Student: How does a binder grip a surface where acidic side chains lie among exposed aromatic rings? That is the problem on our target, a bacterial HicB family protein.

The target sequence: MSKTNLITYKGYIGEISFDKDSKIFYGHVVNTKDTITFQSENAKELEKEFQVSVDTYLDFCKELGELPEKPYSGRFVLRLSPDAHRSVALAAQAANQTLNKWAAQHLIQKAEQELQGLN

The starting minibinder: MKALVKIKADEYGELLLVILVKVKGEIFEFALPLKNLTKEYKEKIFEKIEKIFRDFLSSEKEVEKLMKRIKRQVYFNYILFKRREKQ

This is the structural model for those sequences.
Amino acid sequence: MSKTNLITYKGYIGEISFDKDSKIFYGHVVNTKDTITFQSENAKELEKEFQVSVDTYLDFCKELGELPEKPYSGRFVLRLSPDAHRSVALAAQAANQTLNKWAAQHLIQKAEQELQGLN
Amino acid sequence: MKALVKIKADEYGELLLVILVKVKGEIFEFALPLKNLTKEYKEKIFEKIEKIFRDFLSSEKEVEKLMKRIKRQVYFNYILFKRREKQ
Repeated sequence: MSKTNLITYKGYIGEISFDKDSKIFYGHVVNTKDTITFQSENAKELEKEFQVSVDTYLDFCKELGELPEKPYSGRFVLRLSPDAHRSVALAAQAANQTLNKWAAQHLIQKAEQELQGLN
Repeated sequence: MKALVKIKADEYGELLLVILVKVKGEIFEFALPLKNLTKEYKEKIFEKIEKIFRDFLSSEKEVEKLMKRIKRQVYFNYILFKRREKQ
């Protein structure tokens, strides 16, 4: 696994690899749907190429009037009062789901409802 | 001069490899279908982009540098697509 070759810039996470066919070091951003790639024949310059590619992506989004994808990891910390935590945990147990699965589906549903109202 | 290569879906859900090129304040967009991408079609698109660079740039060295960067980005975007497509 190549997860140990991760670099970050402006919240974007780049995964670095070596392509045996072209003999070039390359990478891509792992936390966006849009493909953002970078490459170099020189491993020492690869992080600079990553930063340039992220900046270029952001610049094109600005030029086209498009919102860039936020580099969301899919993880965050939710802090609840002890009573609220208990209520959520019990609701998940009643639904035969893990706490994370129960909470995630309800957060997603509520977010979709509110975003629907913005359209 | 800037160039961005990315993959996006069209209105029918088909994946396209999109090349955006900004030269002298103008933005040009080229879309290549990933499903049936041929070497001949790629080269035709690269020739069009190269012509744009030559029309706006006086340096053959700079044109060659920009074309090399675009071709590498297309190659790696295609590699990533093929790796994600495998079951």

Tutor: It has to cover greasy surface without leaving buried charges unpaired. Every structure and outcome here is computed by prediction, not measured. Each candidate makes replacements in the binder and is compared with the running best.

Student: What about lysine 2 to arginine, in the first strand? The lysine pairs with target Asp59 and rests against Phe60.

Tutor: Expected binding is about the same, so lysine stays. Arginine keeps both contacts and adds a hydrogen bond to target Thr56, apparently to little effect.

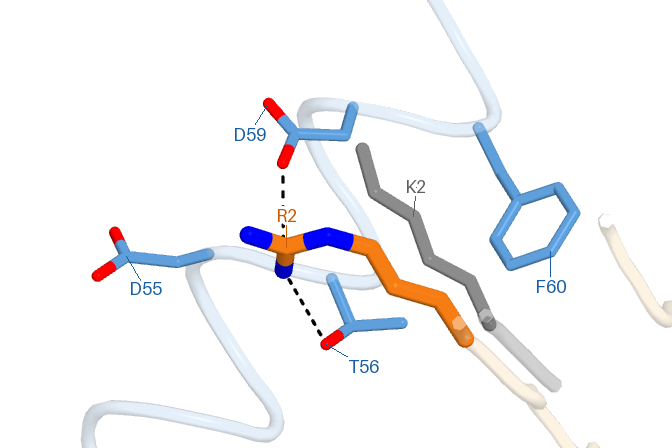
Lysine 2 to arginine near target Thr56, Asp59 and Phe60, with the old side chain gray, the new orange and target residues blue. The close-ups each come from a single predicted structure, whose polar contacts are dashed; only those that persist from model to model count as bonds in the text.

Student: Take leucine 4 to aspartate, arginine 69 to asparagine, arginine 72 to tyrosine and tyrosine 75 to leucine. On the target, Leu4 meets Tyr57 and Phe60; Arg69 meets Glu49; Arg72 meets Ile24, Gln39 and Glu41; and Tyr75 meets Asp19.

Tutor: This is expected to be a far weaker binder, with no reliable placement on the target. Losing two salt bridges while charging a greasy contact could explain it, but no replacement is isolated.

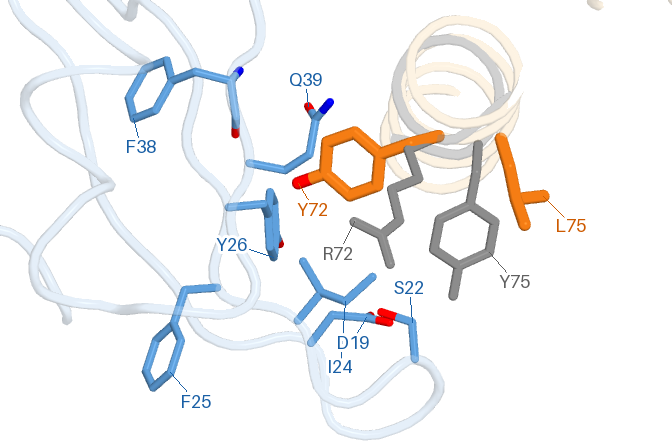
Arginine 72 to tyrosine and tyrosine 75 to leucine, overlaid on the earlier pose near target Asp19, Ile24 and Gln39.

Student: And lysine 68 to glutamate, in the second helix? The lysine forms a salt bridge with target Glu41.

Tutor: Predicted binding holds level, and lysine remains. Glutamate puts like charges together, and contacts around target Thr35 rearrange, so that bridge seems dispensable.

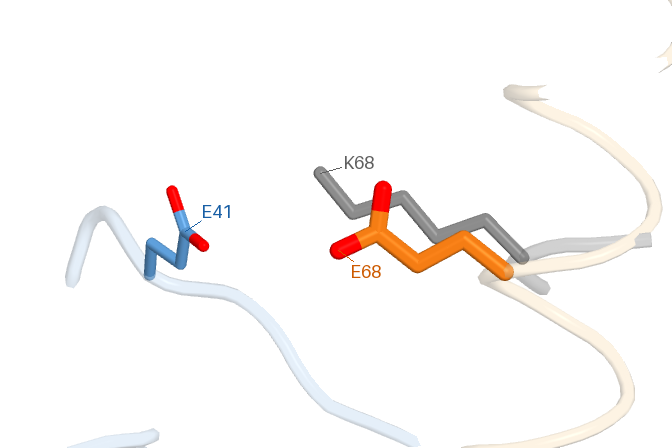
Lysine 68 to glutamate beside target Glu41.

Student: Binder Ile7 lies against target Thr35 and makes a backbone hydrogen bond to it. What does isoleucine 7 to valine do?

Tutor: It gives what is expected to be a stronger binder, the new running best. Valine bonds backbone to backbone with Thr35, which binder Arg84 now also reaches. Perhaps the smaller side chain lets the strands settle together.

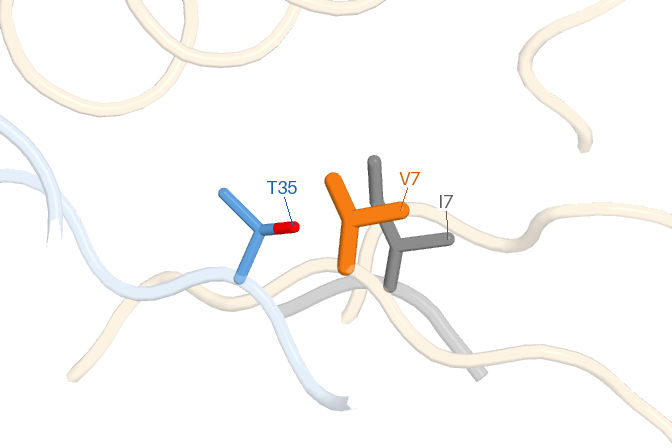
Isoleucine 7 to valine beside target Thr35.

Student: Next door, lysine 8 to glutamate? The lysine only grazes target Asp34.

Tutor: A weaker binder is expected, so we keep lysine. The new carboxylate sits near Asp34 and probably repels it.

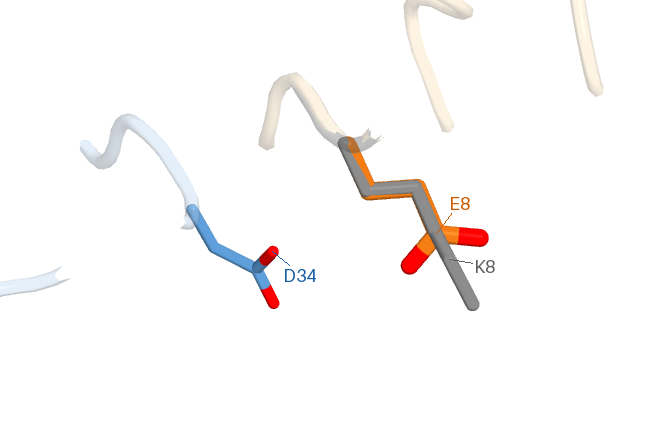
Lysine 8 to glutamate beside target Asp34.

Student: Consider leucine 4 to glutamine, lysine 6 to phenylalanine, glutamine 73 to leucine and phenylalanine 76 to tyrosine. Leu4 covers the target's Tyr57 and Phe60, Lys6 pairs with its Asp34, Gln73 brushes its Thr37 and Gln39, and Phe76 nestles among its Asp19, Ile24, Tyr26, Thr37 and Gln39.

Tutor: The candidate is expected to bind far more weakly and is dropped. No dependable pose emerges, so contacts cannot apportion the blame.

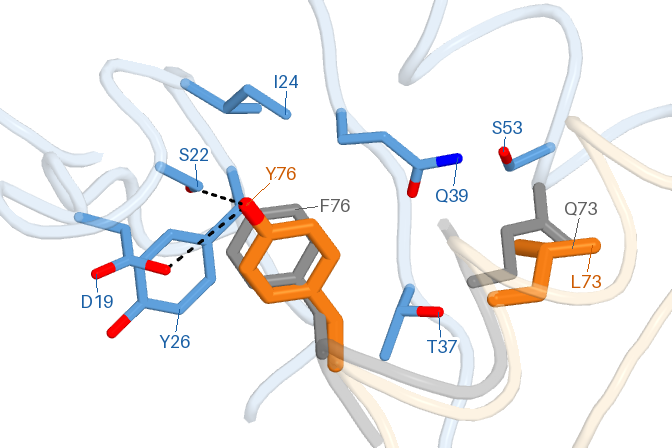
Phenylalanine 76 to tyrosine and glutamine 73 to leucine near target Ile24, Tyr26, Thr37 and Gln39.

Student: What of phenylalanine 76 to asparagine alone, in that same niche?

Tutor: Expect a much weaker binder, again without a trustworthy pose. A small polar amide probably cannot replace the ring's packing against target Ile24 and Tyr26. Phenylalanine stays.

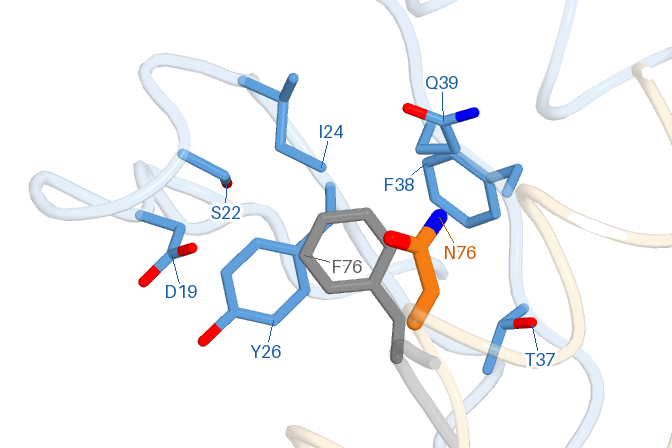
Phenylalanine 76 to asparagine near target Asp19, Ile24, Tyr26 and Gln39.

Student: How about arginine 69 to lysine with asparagine 77 to serine? The arginine pairs with target Glu49, and the asparagine touches and hydrogen-bonds to target Thr37.

Tutor: Together they are expected to make a stronger binder, and both carry forward. The bridge and hydrogen bond survive, while binder Gln73 gains a backbone hydrogen bond to Thr37 and binder Leu80 meets target Tyr26. Smaller side chains may seat the helix better, though neither earns separate credit.

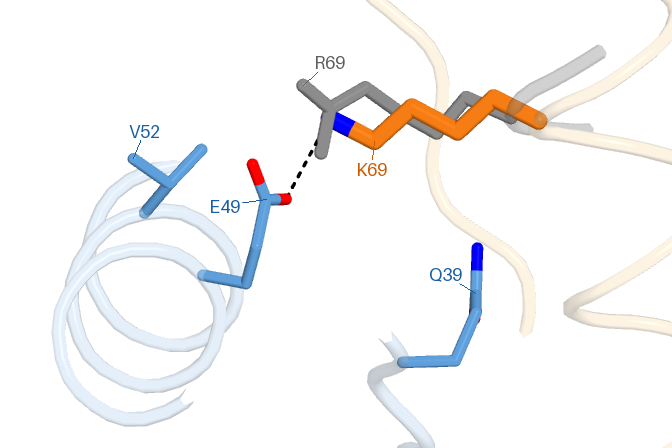
Arginine 69 to lysine near target Gln39, Glu49 and Val52.

Student: Now alanine 3 to valine, lysine 6 to arginine, isoleucine 79 to valine and leucine 80 to valine? Ala3 skims the target's Thr56 and Phe60, Lys6 pairs with its Asp34, Ile79 hardly reaches its Tyr26, and Leu80 covers its Tyr26 and His28.

Tutor: This is expected to be a stronger binder and becomes the running best. Arg6 bridges both target Asp34 and Glu66, Val79 rests on target Tyr26, and Val80 adds target Thr37, while Val3 remains peripheral. Binder Arg83 gains target Glu15 and Ser17, although Val7 loses its backbone bond. Extra charge pairing and closer helix packing may both contribute.

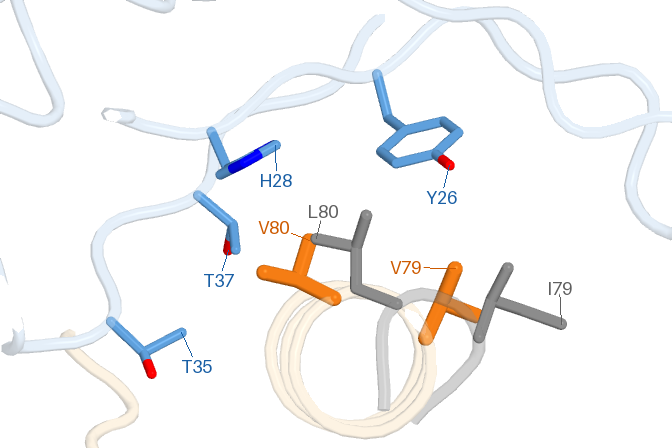
Leucine 80 to valine and isoleucine 79 to valine near target Tyr26, His28 and Thr37.

Student: What follows from valine 21 to tryptophan with glutamine 73 to asparagine? The valine is marginally in contact with target Phe60, the glutamine with target Thr37 and Gln39.

Tutor: Weaker binding is expected, so neither is kept. Trp21 stays marginal and Asn73 hydrogen-bonds to Thr37, but binder Tyr75 releases target Asp19 and binder Val80 leaves target Tyr26. The helix may shift unfavorably.

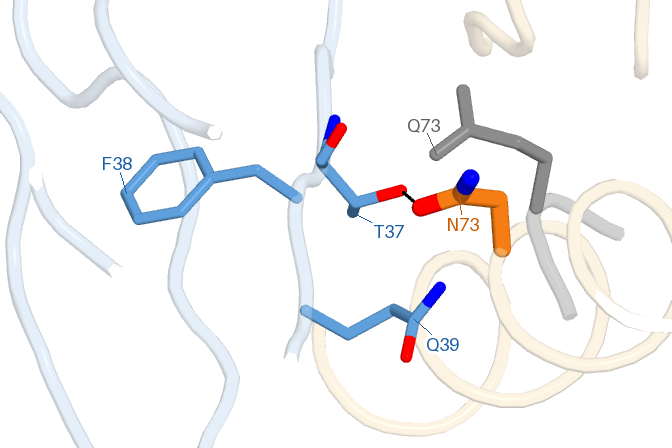
Glutamine 73 to asparagine near target Thr37, Phe38 and Gln39.

Student: And phenylalanine 76 to tyrosine with arginine 84 to leucine? The ring occupies its niche by target Ile24 and Tyr26, and the arginine hydrogen-bonds to the target backbone at Val29, Thr32 and Lys33.

Tutor: That pair is expected to yield a far weaker binder and is set aside. Tyr76 keeps the packing and bonds to target Asp19 and Ser22, but binder Tyr75 loses Asp19, and Leu84 merely grazes target His28. The lost backbone bonds, the added hydroxyl or both could be responsible.

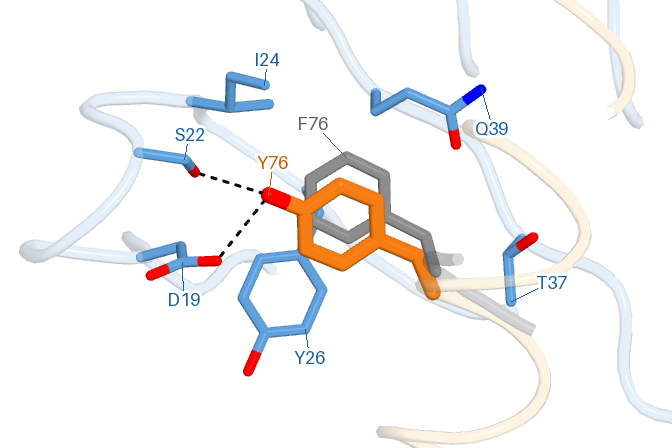
Phenylalanine 76 to tyrosine near target Asp19, Ser22, Ile24 and Tyr26.

Student: What about arginine 6 to methionine, where the arginine bridges target Asp34 and Glu66?

Tutor: Predicted binding falls sharply, so arginine stays. Methionine lies against target Ile36 and Tyr57, but both bridges vanish and binder Arg84 loses part of its backbone grip. Greasy contact apparently cannot substitute for charge here.

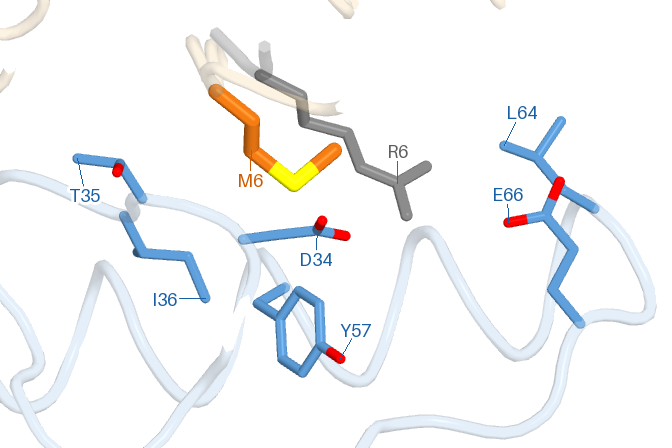
Arginine 6 to methionine near target Asp34, Ile36, Tyr57 and Glu66.

Student: Isoleucine 45 to alanine? It sits in the first helix, without lasting target contact.

Tutor: Neither a stronger nor a weaker binder is expected, and the running best stands. Alanine makes no steady contact either, which probably explains it.

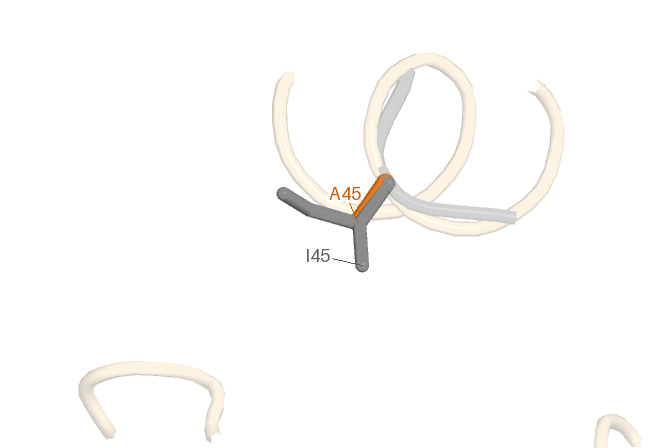
Isoleucine 45 to alanine, with no target residue close enough to draw.

Student: And lysine 2 to serine, given the lysine's contacts with target Asp59 and Phe60?

Tutor: It is expected to bind about equally well, and lysine is retained. Serine touches Phe60 without the salt bridge, suggesting that this charge matters little.

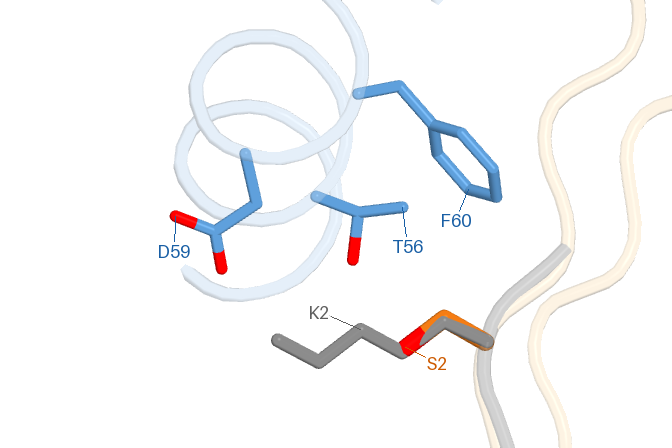
Lysine 2 to serine near target Thr56, Asp59 and Phe60.

Student: How does arginine 6 to tyrosine fare with isoleucine 27 to valine? The arginine holds target Asp34 and Glu66, and the isoleucine, in the third strand, touches target Glu63.

Tutor: A far weaker binder is expected, so both are discarded. Val27 touches Glu63 and target Phe60. Tyr6 leans on Asp34 without either bridge, and binder Arg84 loses its backbone bonds. As with methionine, the missing charge is the likely cause.

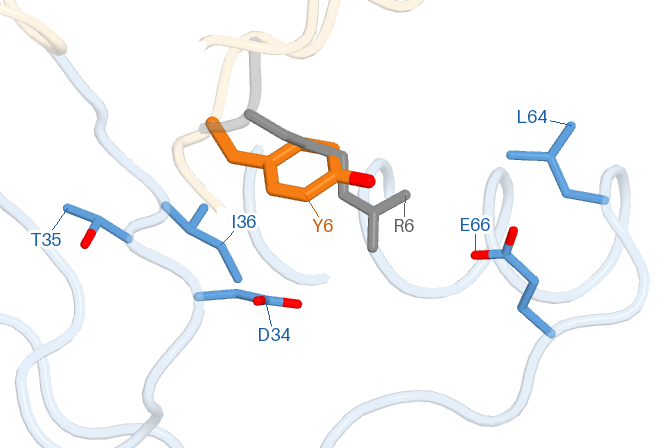
Arginine 6 to tyrosine near target Asp34 and Glu66.

Student: Suppose valine 5 to serine, arginine 6 to serine, leucine 20 to tyrosine and isoleucine 27 to tyrosine come together. Val5 brushes the target's Thr35, Arg6 bridges its two acids, Leu20 covers its Phe60 and Leu64, and Ile27 meets its Glu63.

Tutor: The result is expected to be a much weaker binder. Ser5 stays peripheral, Ser6 offers Asp34 only a hydrogen bond, and both tyrosines touch Phe60, with Tyr27 taking over Leu64. Lost charge at position 6 fits again, though the other replacements may contribute.

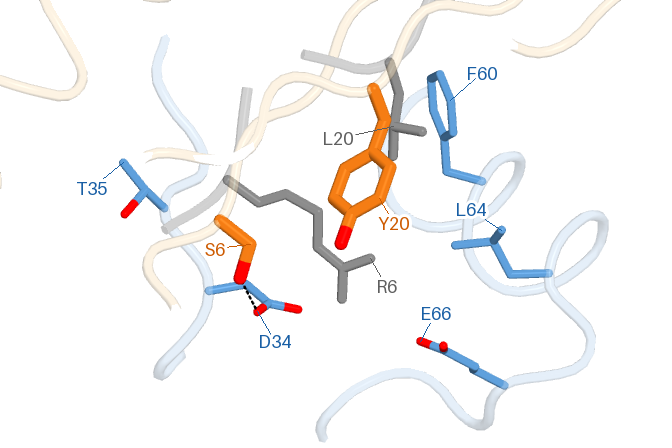
Arginine 6 to serine and leucine 20 to tyrosine near target Asp34, Phe60, Leu64 and Glu66.

Student: Which design is best overall?

Tutor: The one carrying Val3, Arg6, Val7, Lys69, Ser77, Val79 and Val80. It is expected to be a far stronger binder than the start, and its interface is confidently predicted.

Its sequence: MKVLVRVKADEYGELLLVILVKVKGEIFEFALPLKNLTKEYKEKIFEKIEKIFRDFLSSEKEVEKLMKKIKRQVYFSYVVFKRREKQ

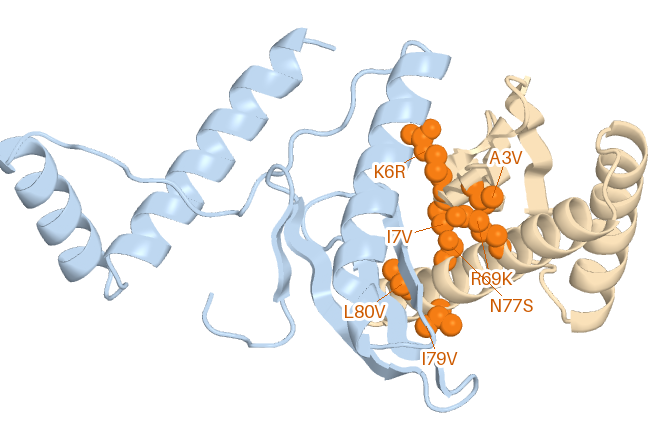
The final complex, with the target pale blue, the binder pale orange and side chains that differ from the start as orange spheres.

Student: So what does this target want from a binder?

Tutor: The predictions most clearly favor a positive charge at binder position 6, with arginine reaching target Asp34 and Glu66, and phenylalanine at 76 against target Ile24 and Tyr26. Single replacements support both, along with valine at 7.

Less certainly, combined replacements favor leucines at 4 and 20 over target Phe60, Arg72 and Tyr75 by target Glu41 and Asp19, compact residues at 77, 79 and 80, and Arg84 against the target backbone. Binder positions 2, 45 and 68 appear tolerant. The things to avoid are a neutral residue at 6, an acid at 8 and a small polar side chain at 76.